# Fitting a nanobody to a Priestia PAS domain

This site on a PAS domain-containing protein from Priestia poses a problem of mixed chemistry. Its strands expose threonines and other polar groups beside nonpolar and aromatic side chains, so a binder must cover hydrocarbon without stranding hydrogen-bonding groups. All structures and binding outcomes here come from computation, not measurement.

Target sequence: MKDYMLEFFPYSYFKINSKGSILVNSKRAHALFNIPLDLLTIIHIDDQPRALELLTSFAHNEPLTTSLRLRMVNGSFIDFTCTINWEQSIGHLVCIEKTPLVS

Starting nanobody: QVKLEESGGGLVQAGGSLRLSCAASGSLTYFPQFGWFRQAPGKEREFVADIVRGMMPVYYADSVKGRFTIYRDNYKNTVYLQMNSLKPEDTAVYYCNAIQHHWAALYWGQGTQVTVSS

Predicted starting complex, target first:
């Protein structure tokens, strides 16, 4: 069931630990990014502080949403709205393009 | 398991207002992310606005900022899109969706038509 959902989920999903290590990703994420071990490596240098706030939010019981520029497989940066929900120390991150990618 | 039903669409003159509703039923856990999207004829479905329960900011597409407001009513389990200062280019089928992050699950409504005449 979970693997089926990850294959057909239309957005970039990452399951991460509190250090930003990527444990699981959706097929969409794999199509858009060279999936690194560490999520921070695909985040624009100027957005690193906001990304660290997202990672350090795991102590909260509520989600955190922020805008991050993510580096695509072609090297370009695209703006995403990224929302994380924590389940204890496991983060469920969904990143949605601010401008839809053309098919 | 989760069902979304949009309503409130219709025909309106440019400059007018409409309020769309998205009634959610079924098992929604923790902090689902609700969104409004729209699709004009011959175009791709585009993001309009979203809202996450809690202290999170509300995000809007640039084309609707200042004119559209998304909000929710926890008692009715309903998400709303207040659309003011409508323009002909706002004409589209409007869809709501819900994301349950813990399950990587996405649910869509069937859409409601909004038509803005000049």
């Amino acid at each position: 069931m979970k693997d089926y959902m990850l294959e057909f989920f239309p957005y970039s999903y990452f399951k991460i630990n509190s250090k930003g290590s990527i444990l699981v990703n959706s097929k969409r994420a794999h199509a858009l990014f060279n999936i690194p071990l560490d999520l921070l490596t695909i985040i624009h240098i100027d957005d690193q502080p906001r990304a660290l706030e997202l990672l350090t939010s795991f102590a909260h019981n509520e989600p955190l949403t922020t805008s991050l520029r993510l580096r695509m497989v072609n090297g370009s940066f695209i703006d995403f709205t990224c929302t994380i929900n924590w389940e204890q120390s496991i983060g469920h991150l969904v990143c949605i393009e601010k401008t839809p990618l053309v098919s | 398991q989760v069902k979304l039903e949009e309503s409130g669409g219709g025909l309106v003159q440019a400059g007018g207002s409409l309020r769309l509703s998205c009634a959610a039923s079924g098992s929604l856990t923790y902090f689902p992310q609700f969104g409004w999207f729209r699709q004009a004829p011959g175009k791709e479905r585009e993001f309009v606005a979203d809202i996450v329960r809690g202290m999170m900011p509300v995000y809007y597409a640039d084309s609707v900022k200042g004119r559209f407001t998304i909000y929710r009513d926890n008692y009715k389990n309903t998400v709303y899109l207040q659309m003011n200062s409508l323009k002909p280019e706002d004409t589209a089928v409007y869809y709501c969706n819900a994301i349950q992050h813990h399950w990587a699950a996405l649910y869509w409504g069937q859409g409601t038509q909004v038509t803005v005449s000049s």

Numbering is sequential along each chain and follows no antibody scheme. Each candidate adds substitutions to the template, the best design so far.

## Candidate 1

Where M56G, H101I, H102R and A104R are made, predicted affinity falls steeply. In the template, CDR2's M56 covers target P63, L64 and T65. In CDR3, H101 hydrogen-bonds to target N85, H102 lies against target E87 and H92, and A104 meets target F9 and Y13. No reliable pose emerges, perhaps because packing is stripped away while charge enters an aromatic patch. The template stands.

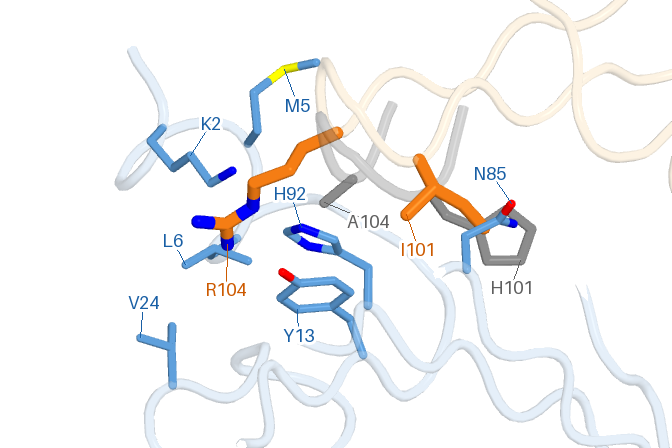
H101I and A104R are overlaid on the template pose near target Y13, N85 and H92, with old side chains gray, new ones orange and target residues blue. In every panel, a dashed line is a polar contact in that particular model; the discussion ignores those that don't recur across predictions.

## Candidate 2

Provided Y59E is present, the binder's hold is predicted to tighten. The CDR2 tyrosine rests on target T65 and T81. Glutamate keeps both, reaches target T66 and S67, hydrogen-bonds to the S67 backbone and forms a salt bridge with target K98. A carboxylate apparently suits this polar patch better than a ring.

Elsewhere, binder F37 gains target Y11 and I96, while binder I99 and A104 lose target Y11 and Y13, respectively. This candidate becomes the template.

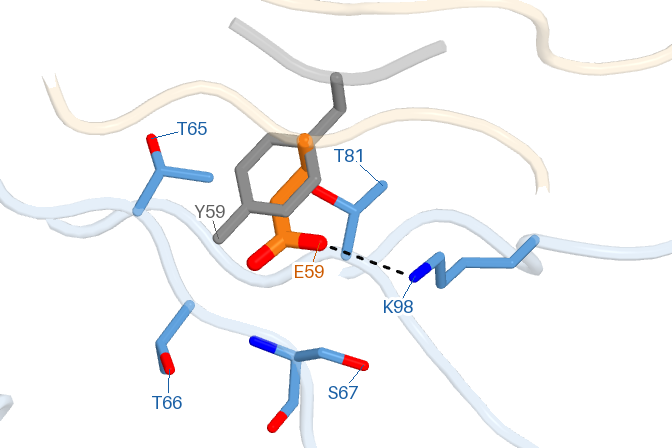
Y59E is shown with target T65, T66, S67, T81 and K98.

## Candidate 3

With Q33R, P57A, H101L and W103M applied, predicted binding is enhanced. CDR1's R33 still packs against target T83 but lacks glutamine's hydrogen bond. L101 retains target T83, H92 and V94 and exchanges N85 for I84, plausibly a better match for a nonpolar side chain. Position 57 goes from packing on target L64 to grazing T65, and position 103 still only brushes target M5.

Binder V52 gains target L64 and T65, binder A104 regains target Y13, and binder F31 loses a backbone hydrogen bond to target N85. No single substitution can claim the improvement, and all four enter the template.

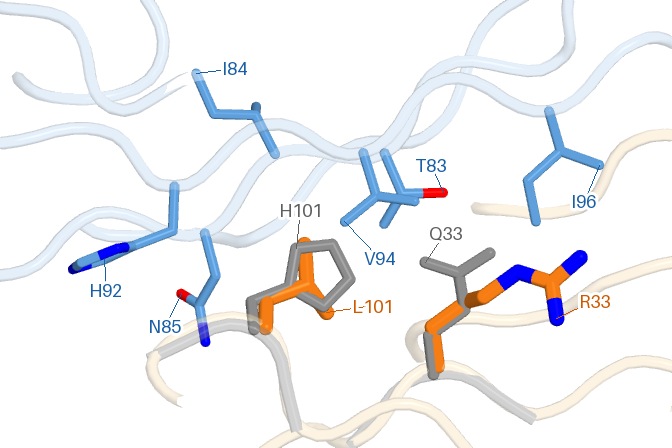
H101L and Q33R are shown with target T83, I84, H92 and V94.

## Candidate 4

The Y30A, I99V, L101G, M103Q variant is predicted to be far less able to bind. Binder Y30 and M103 are marginal contacts, but CDR3's I99 packs against target F9 and V94, and L101 also covers V94. Shrinking both may hollow out the nonpolar contact. The candidate has no dependable pose and is dropped.

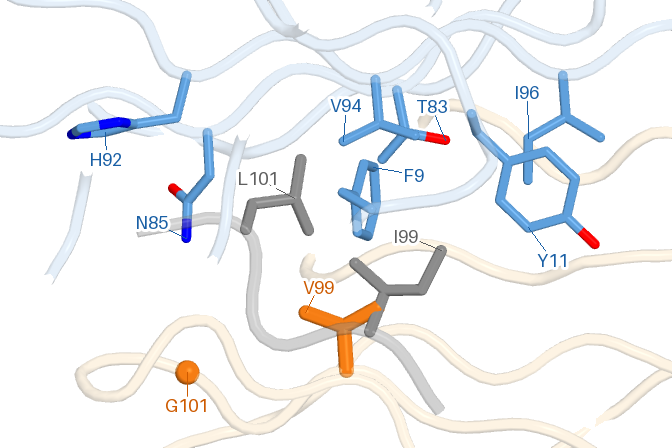
L101G and I99V are overlaid on the template pose near target F9, H92 and V94.

## Candidate 5

Where I99L, H102R, A105E and L106N are made, computed affinity drops sharply. Binder I99, A105 and L106 all adjoin target F9, though A105 only lightly. Glutamate and asparagine would put polar groups beside that ring, a possible reason no convincing complex appears. The template is unchanged.

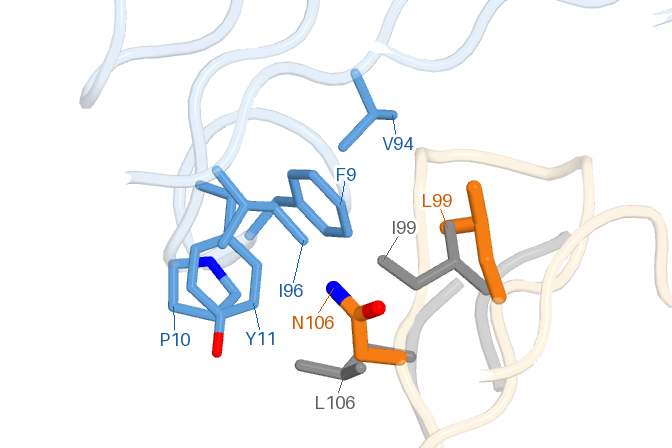
I99L and L106N are overlaid on the template pose near target F9, P10 and V94.

## Candidate 6

Provided F31I, E59Y, L101I and H102R are present, the hold is expected to loosen greatly. Restoring tyrosine removes the carboxylate that pairs with target K98. CDR1 also loses the ring that lies on target P63, and both CDR3 contacts with target H92 are altered. The pose becomes uncertain, blame cannot be apportioned, and the template stays.

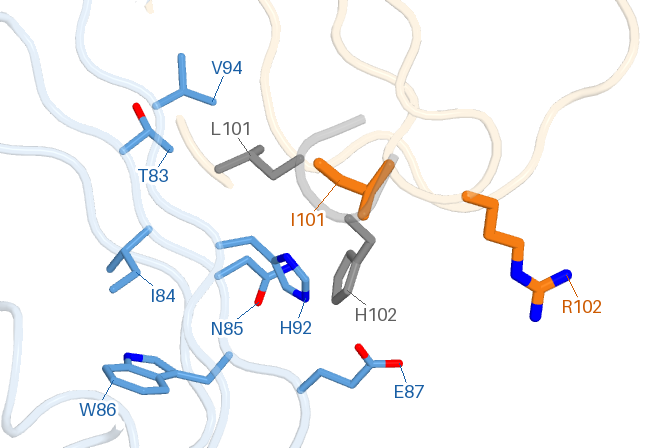
L101I and H102R are overlaid on the template pose near target I84, E87, H92 and V94.

## Candidate 7

With F31I, R53I, L101Q and H102R applied, predicted binding is severely reduced. CDR2's R53 forms a salt bridge with target E62, which isoleucine cannot do, and Q101 would bring an amide against target I84 and V94. Either could contribute to the lack of a settled pose. None is kept.

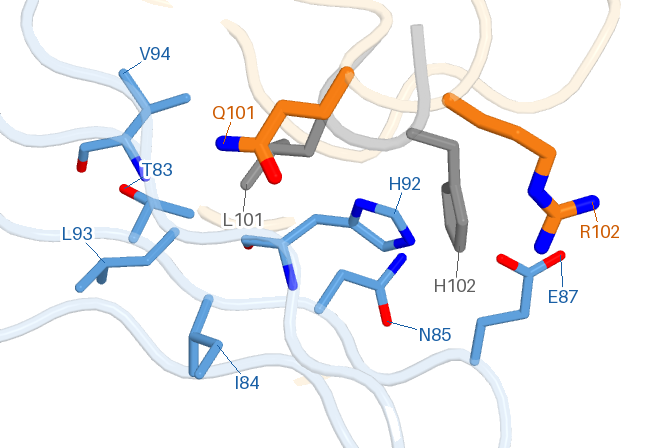
L101Q and H102R are overlaid on the template pose near target I84, E87, H92 and V94.

## Candidate 8

The N97E, L106V variant is thought to leave the binder much less able to bind. In CDR3, N97 skims target Y11, while L106 covers target F9 and P10. A new charge and a shorter side chain may both suit this ring-rich loop poorly. No trustworthy pose results, and the template remains.

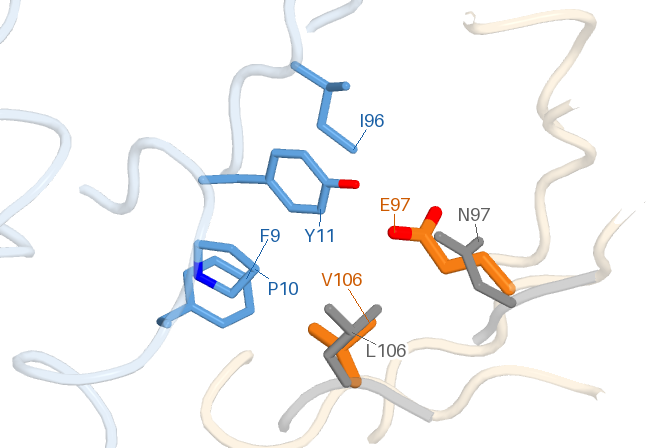
L106V and N97E are overlaid on the template pose near target F9, P10 and Y11.

## Candidate 9

Where D50S, R53D, M103L and L106I are made, modelled affinity plunges. CDR2's D50 hydrogen-bonds to target T81, which serine may be too short to reach. D53 would face target E62 with a like charge, and I106 changes the shape offered to target F9 and P10. The candidate finds no clear pose and is set aside.

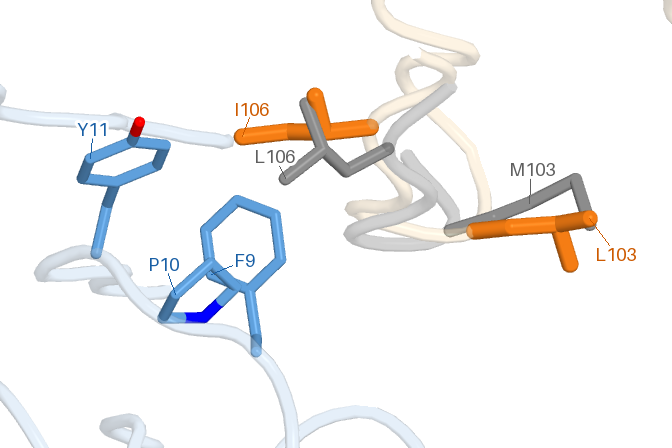
L106I and M103L are overlaid on the template pose near target F9, P10 and Y11.

## Candidate 10

Provided R33G, I99T, L101F and L106H are present, the predicted hold weakens drastically. Glycine removes the side chain covering target T83. The other substitutions replace aliphatic contacts around target F9 and V94 with a hydroxyl and two rings, probably upsetting both polarity and fit. No credible complex is modelled, so the template persists.

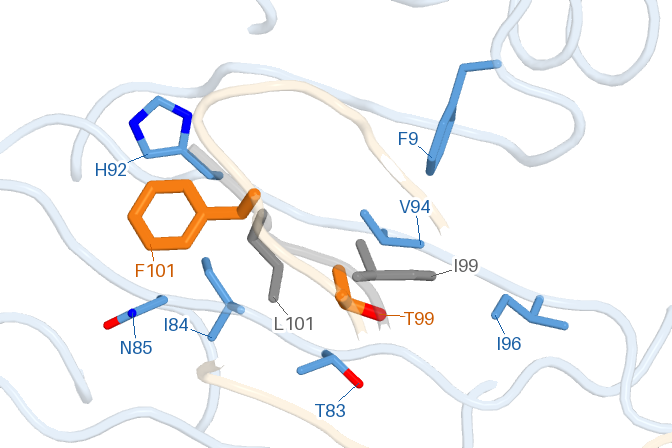
L101F and I99T are overlaid on the template pose near target F9, I84, H92 and V94.

## Candidate 11

With D50N and A104V applied, binding is predicted to be enhanced. N50 keeps the hydrogen bond to target T81 and adds one to T65, consistent with an amide's ability to donate as well as accept. V104 retains target F9 and Y13 and reaches M1, apparently filling more of this nonpolar patch. Binder K65 also no longer sits near the like-charged target K98. The pair enters the template, with the credit undivided.

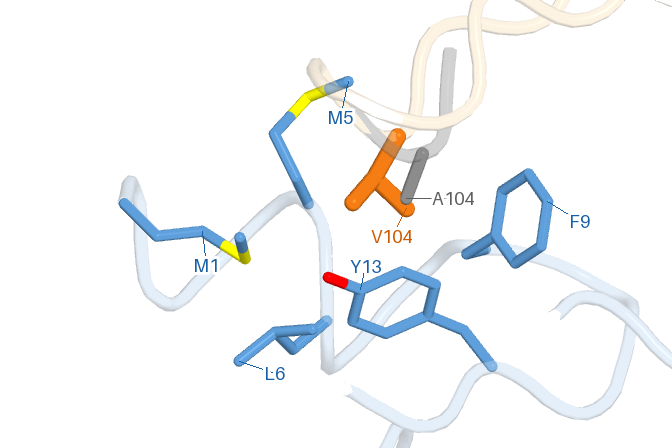
A104V is shown with target M1, F9 and Y13.

## Candidate 12

The V52L, R53L, A57L, H102S variant is expected to bind far less well. V52 lies against target P63, L64 and T65, where leucine may be too long, while binder R53 and A57 now make only glancing contacts. Serine removes the ring that meets target H92. The pose is unresolved and the candidate is discarded.

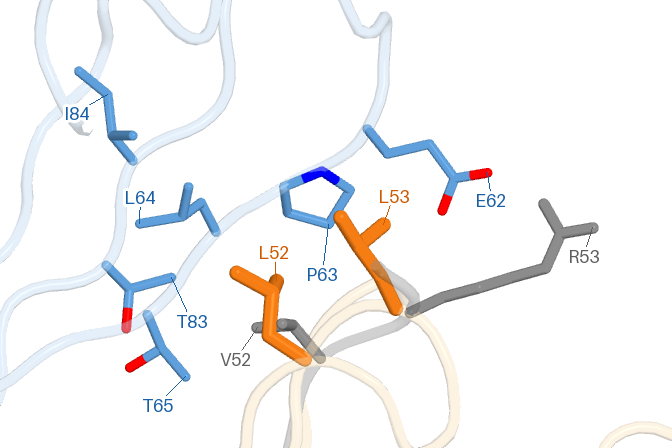
V52L and R53L are overlaid on the template pose near target E62, P63, L64 and T65.

## Candidate 13

Where R33S, M55T, H102N and V104I are made, predicted affinity declines steeply. Binder M55 has no consistent contact, but the other changes shorten the side chain on target T83, remove the ring against target H92 and add bulk beside target F9. Any of these might explain the unreliable pose. The template is retained.

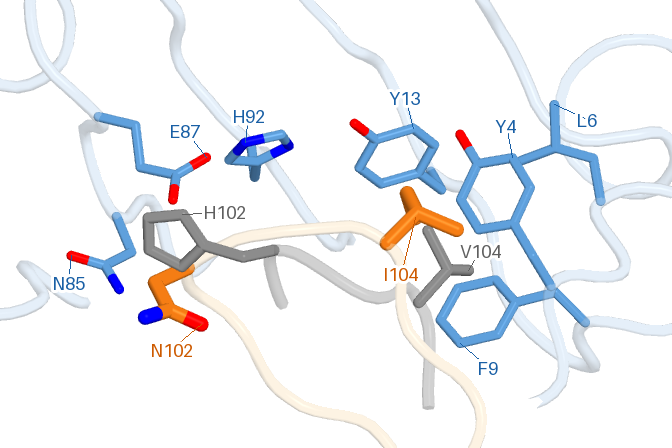
V104I and H102N are shown with target F9, Y13, E87 and H92.

## Candidate 14

Provided E59Q is present, the hold is predicted to loosen greatly. Glutamine has nearly glutamate's shape and can still hydrogen-bond, but it cannot form the salt bridge to target K98. The loss of a convincing pose from this lone substitution suggests that the charge matters, in line with glutamate's advantage over tyrosine. The template keeps E59.

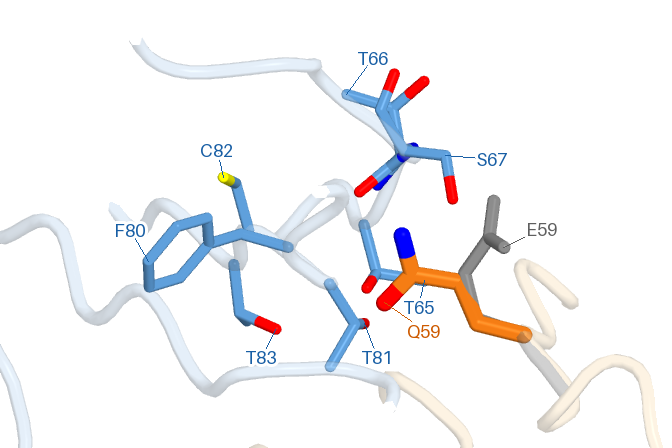
E59Q is overlaid on the template pose near target T65, S67 and T81.

## Candidate 15

With V104Y applied, computed binding is sharply reduced. Valine sits among target M1, F9 and Y13, whereas tyrosine yields no dependable arrangement. Since alanine is also accommodated, the likely limit is space, even among aromatic neighbors. V104 stays.

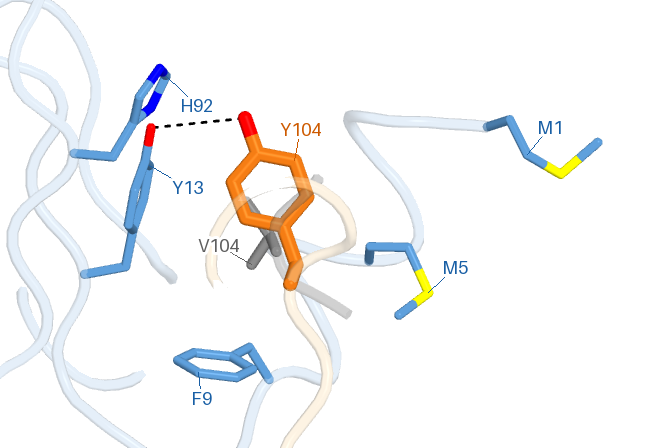
V104Y is shown with target M1, F9 and Y13.

## Candidate 16

The I99L variant is thought to leave the binder far less able to bind. Isoleucine packs against target F9 and V94, yet its isomer gives no firm pose. The contacts do not explain so large an effect, though the position of the branch may matter. This substitution alone could account for candidate 5's result. I99 is kept.

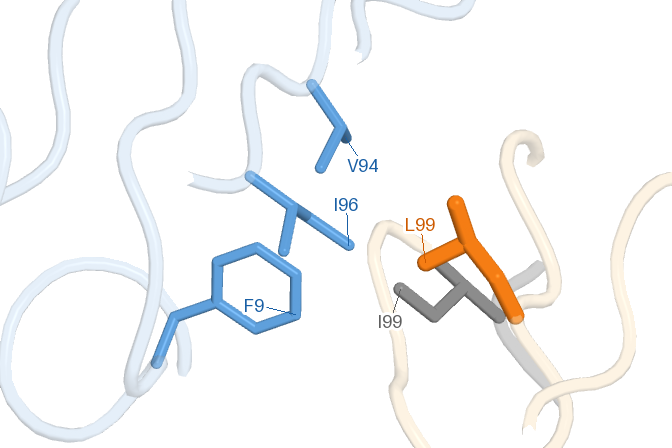
I99L is shown with target F9, V94 and I96.

## Candidate 17

Where E59N and L106M are made, predicted affinity falls heavily. Asparagine lacks the charge that engages target K98 and is shorter than glutamate, while methionine changes the packing on target F9 and P10. No stable pose is modelled. Given E59Q, neutralizing position 59 may be explanation enough. The template stands.

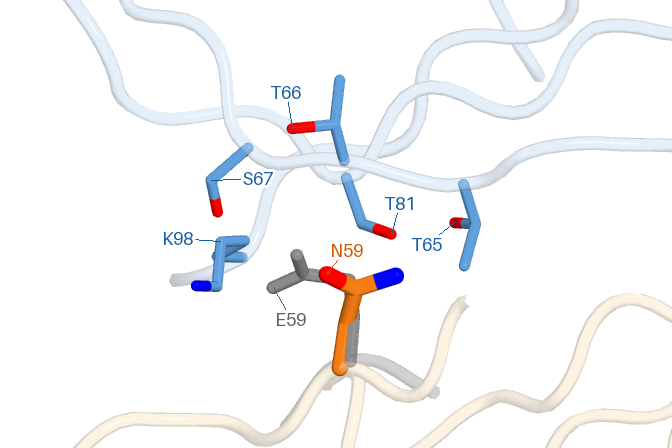
E59N is overlaid on the template pose near target T65, S67, T81 and K98.

## Candidate 18

Provided N50Q and R53Y are present, the hold is expected to slacken markedly. N50 bridges target T65 and T81, and an extra methylene could misplace its amide. Tyrosine adds a ring where R53 only grazes target E62 and P63. The pose is doubtful, neither effect is isolated, and both substitutions are dropped.

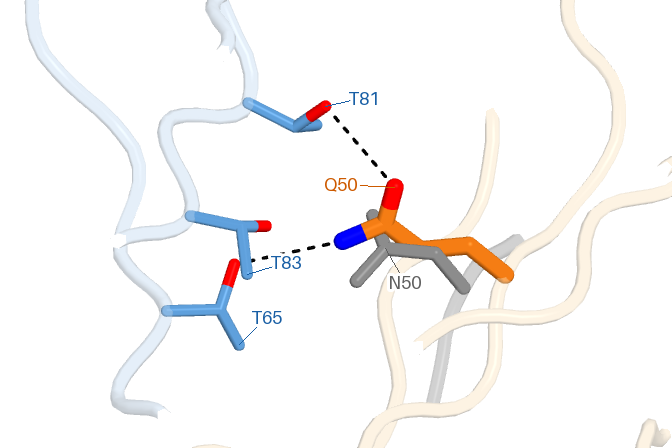
N50Q is shown with target T65, T81 and T83.

## What this target favors

Candidate 11 is the best design, with a confidently modelled interface and far better predicted binding than the start. It carries Q33R, D50N, P57A, Y59E, H101L, W103M and A104V.

Final sequence: QVKLEESGGGLVQAGGSLRLSCAASGSLTYFPRFGWFRQAPGKEREFVANIVRGMMAVEYADSVKGRFTIYRDNYKNTVYLQMNSLKPEDTAVYYCNAIQLHMVALYWGQGTQVTVSS

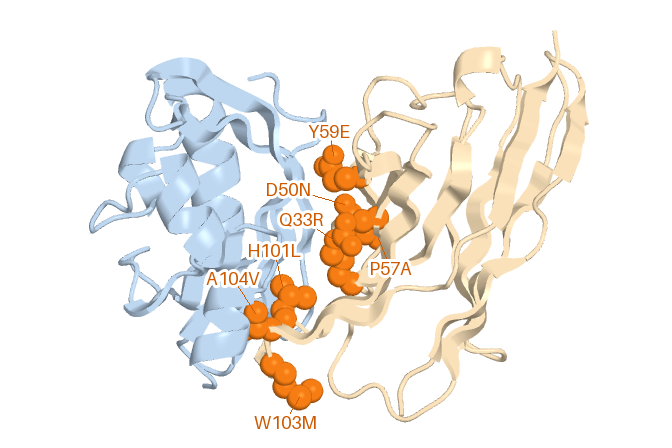
The final complex shows the target in pale blue, the binder in pale orange and side chains that differ from the start as orange spheres.

On the polar side, the predictions favor glutamate at binder position 59, engaging target K98 and the S67 backbone, and asparagine at 50, between target T65 and T81. On the nonpolar side, they favor closely fitted aliphatic residues: I99 against target F9 and V94, L101 against target I84 and V94, V104 against target F9 and Y13, and L106 against target F9 and P10. Binder F31, R33, V52 and H102 add packing, as do framework F37, F47 and W108.

The clearest things to avoid, according to the predictions, are a neutral residue at 59, a bulky ring at 104 and leucine at 99. Polar or charged groups near target F9 and replacements of binder H102 or L106 also fare poorly, but only in combinations, so those cautions are less certain.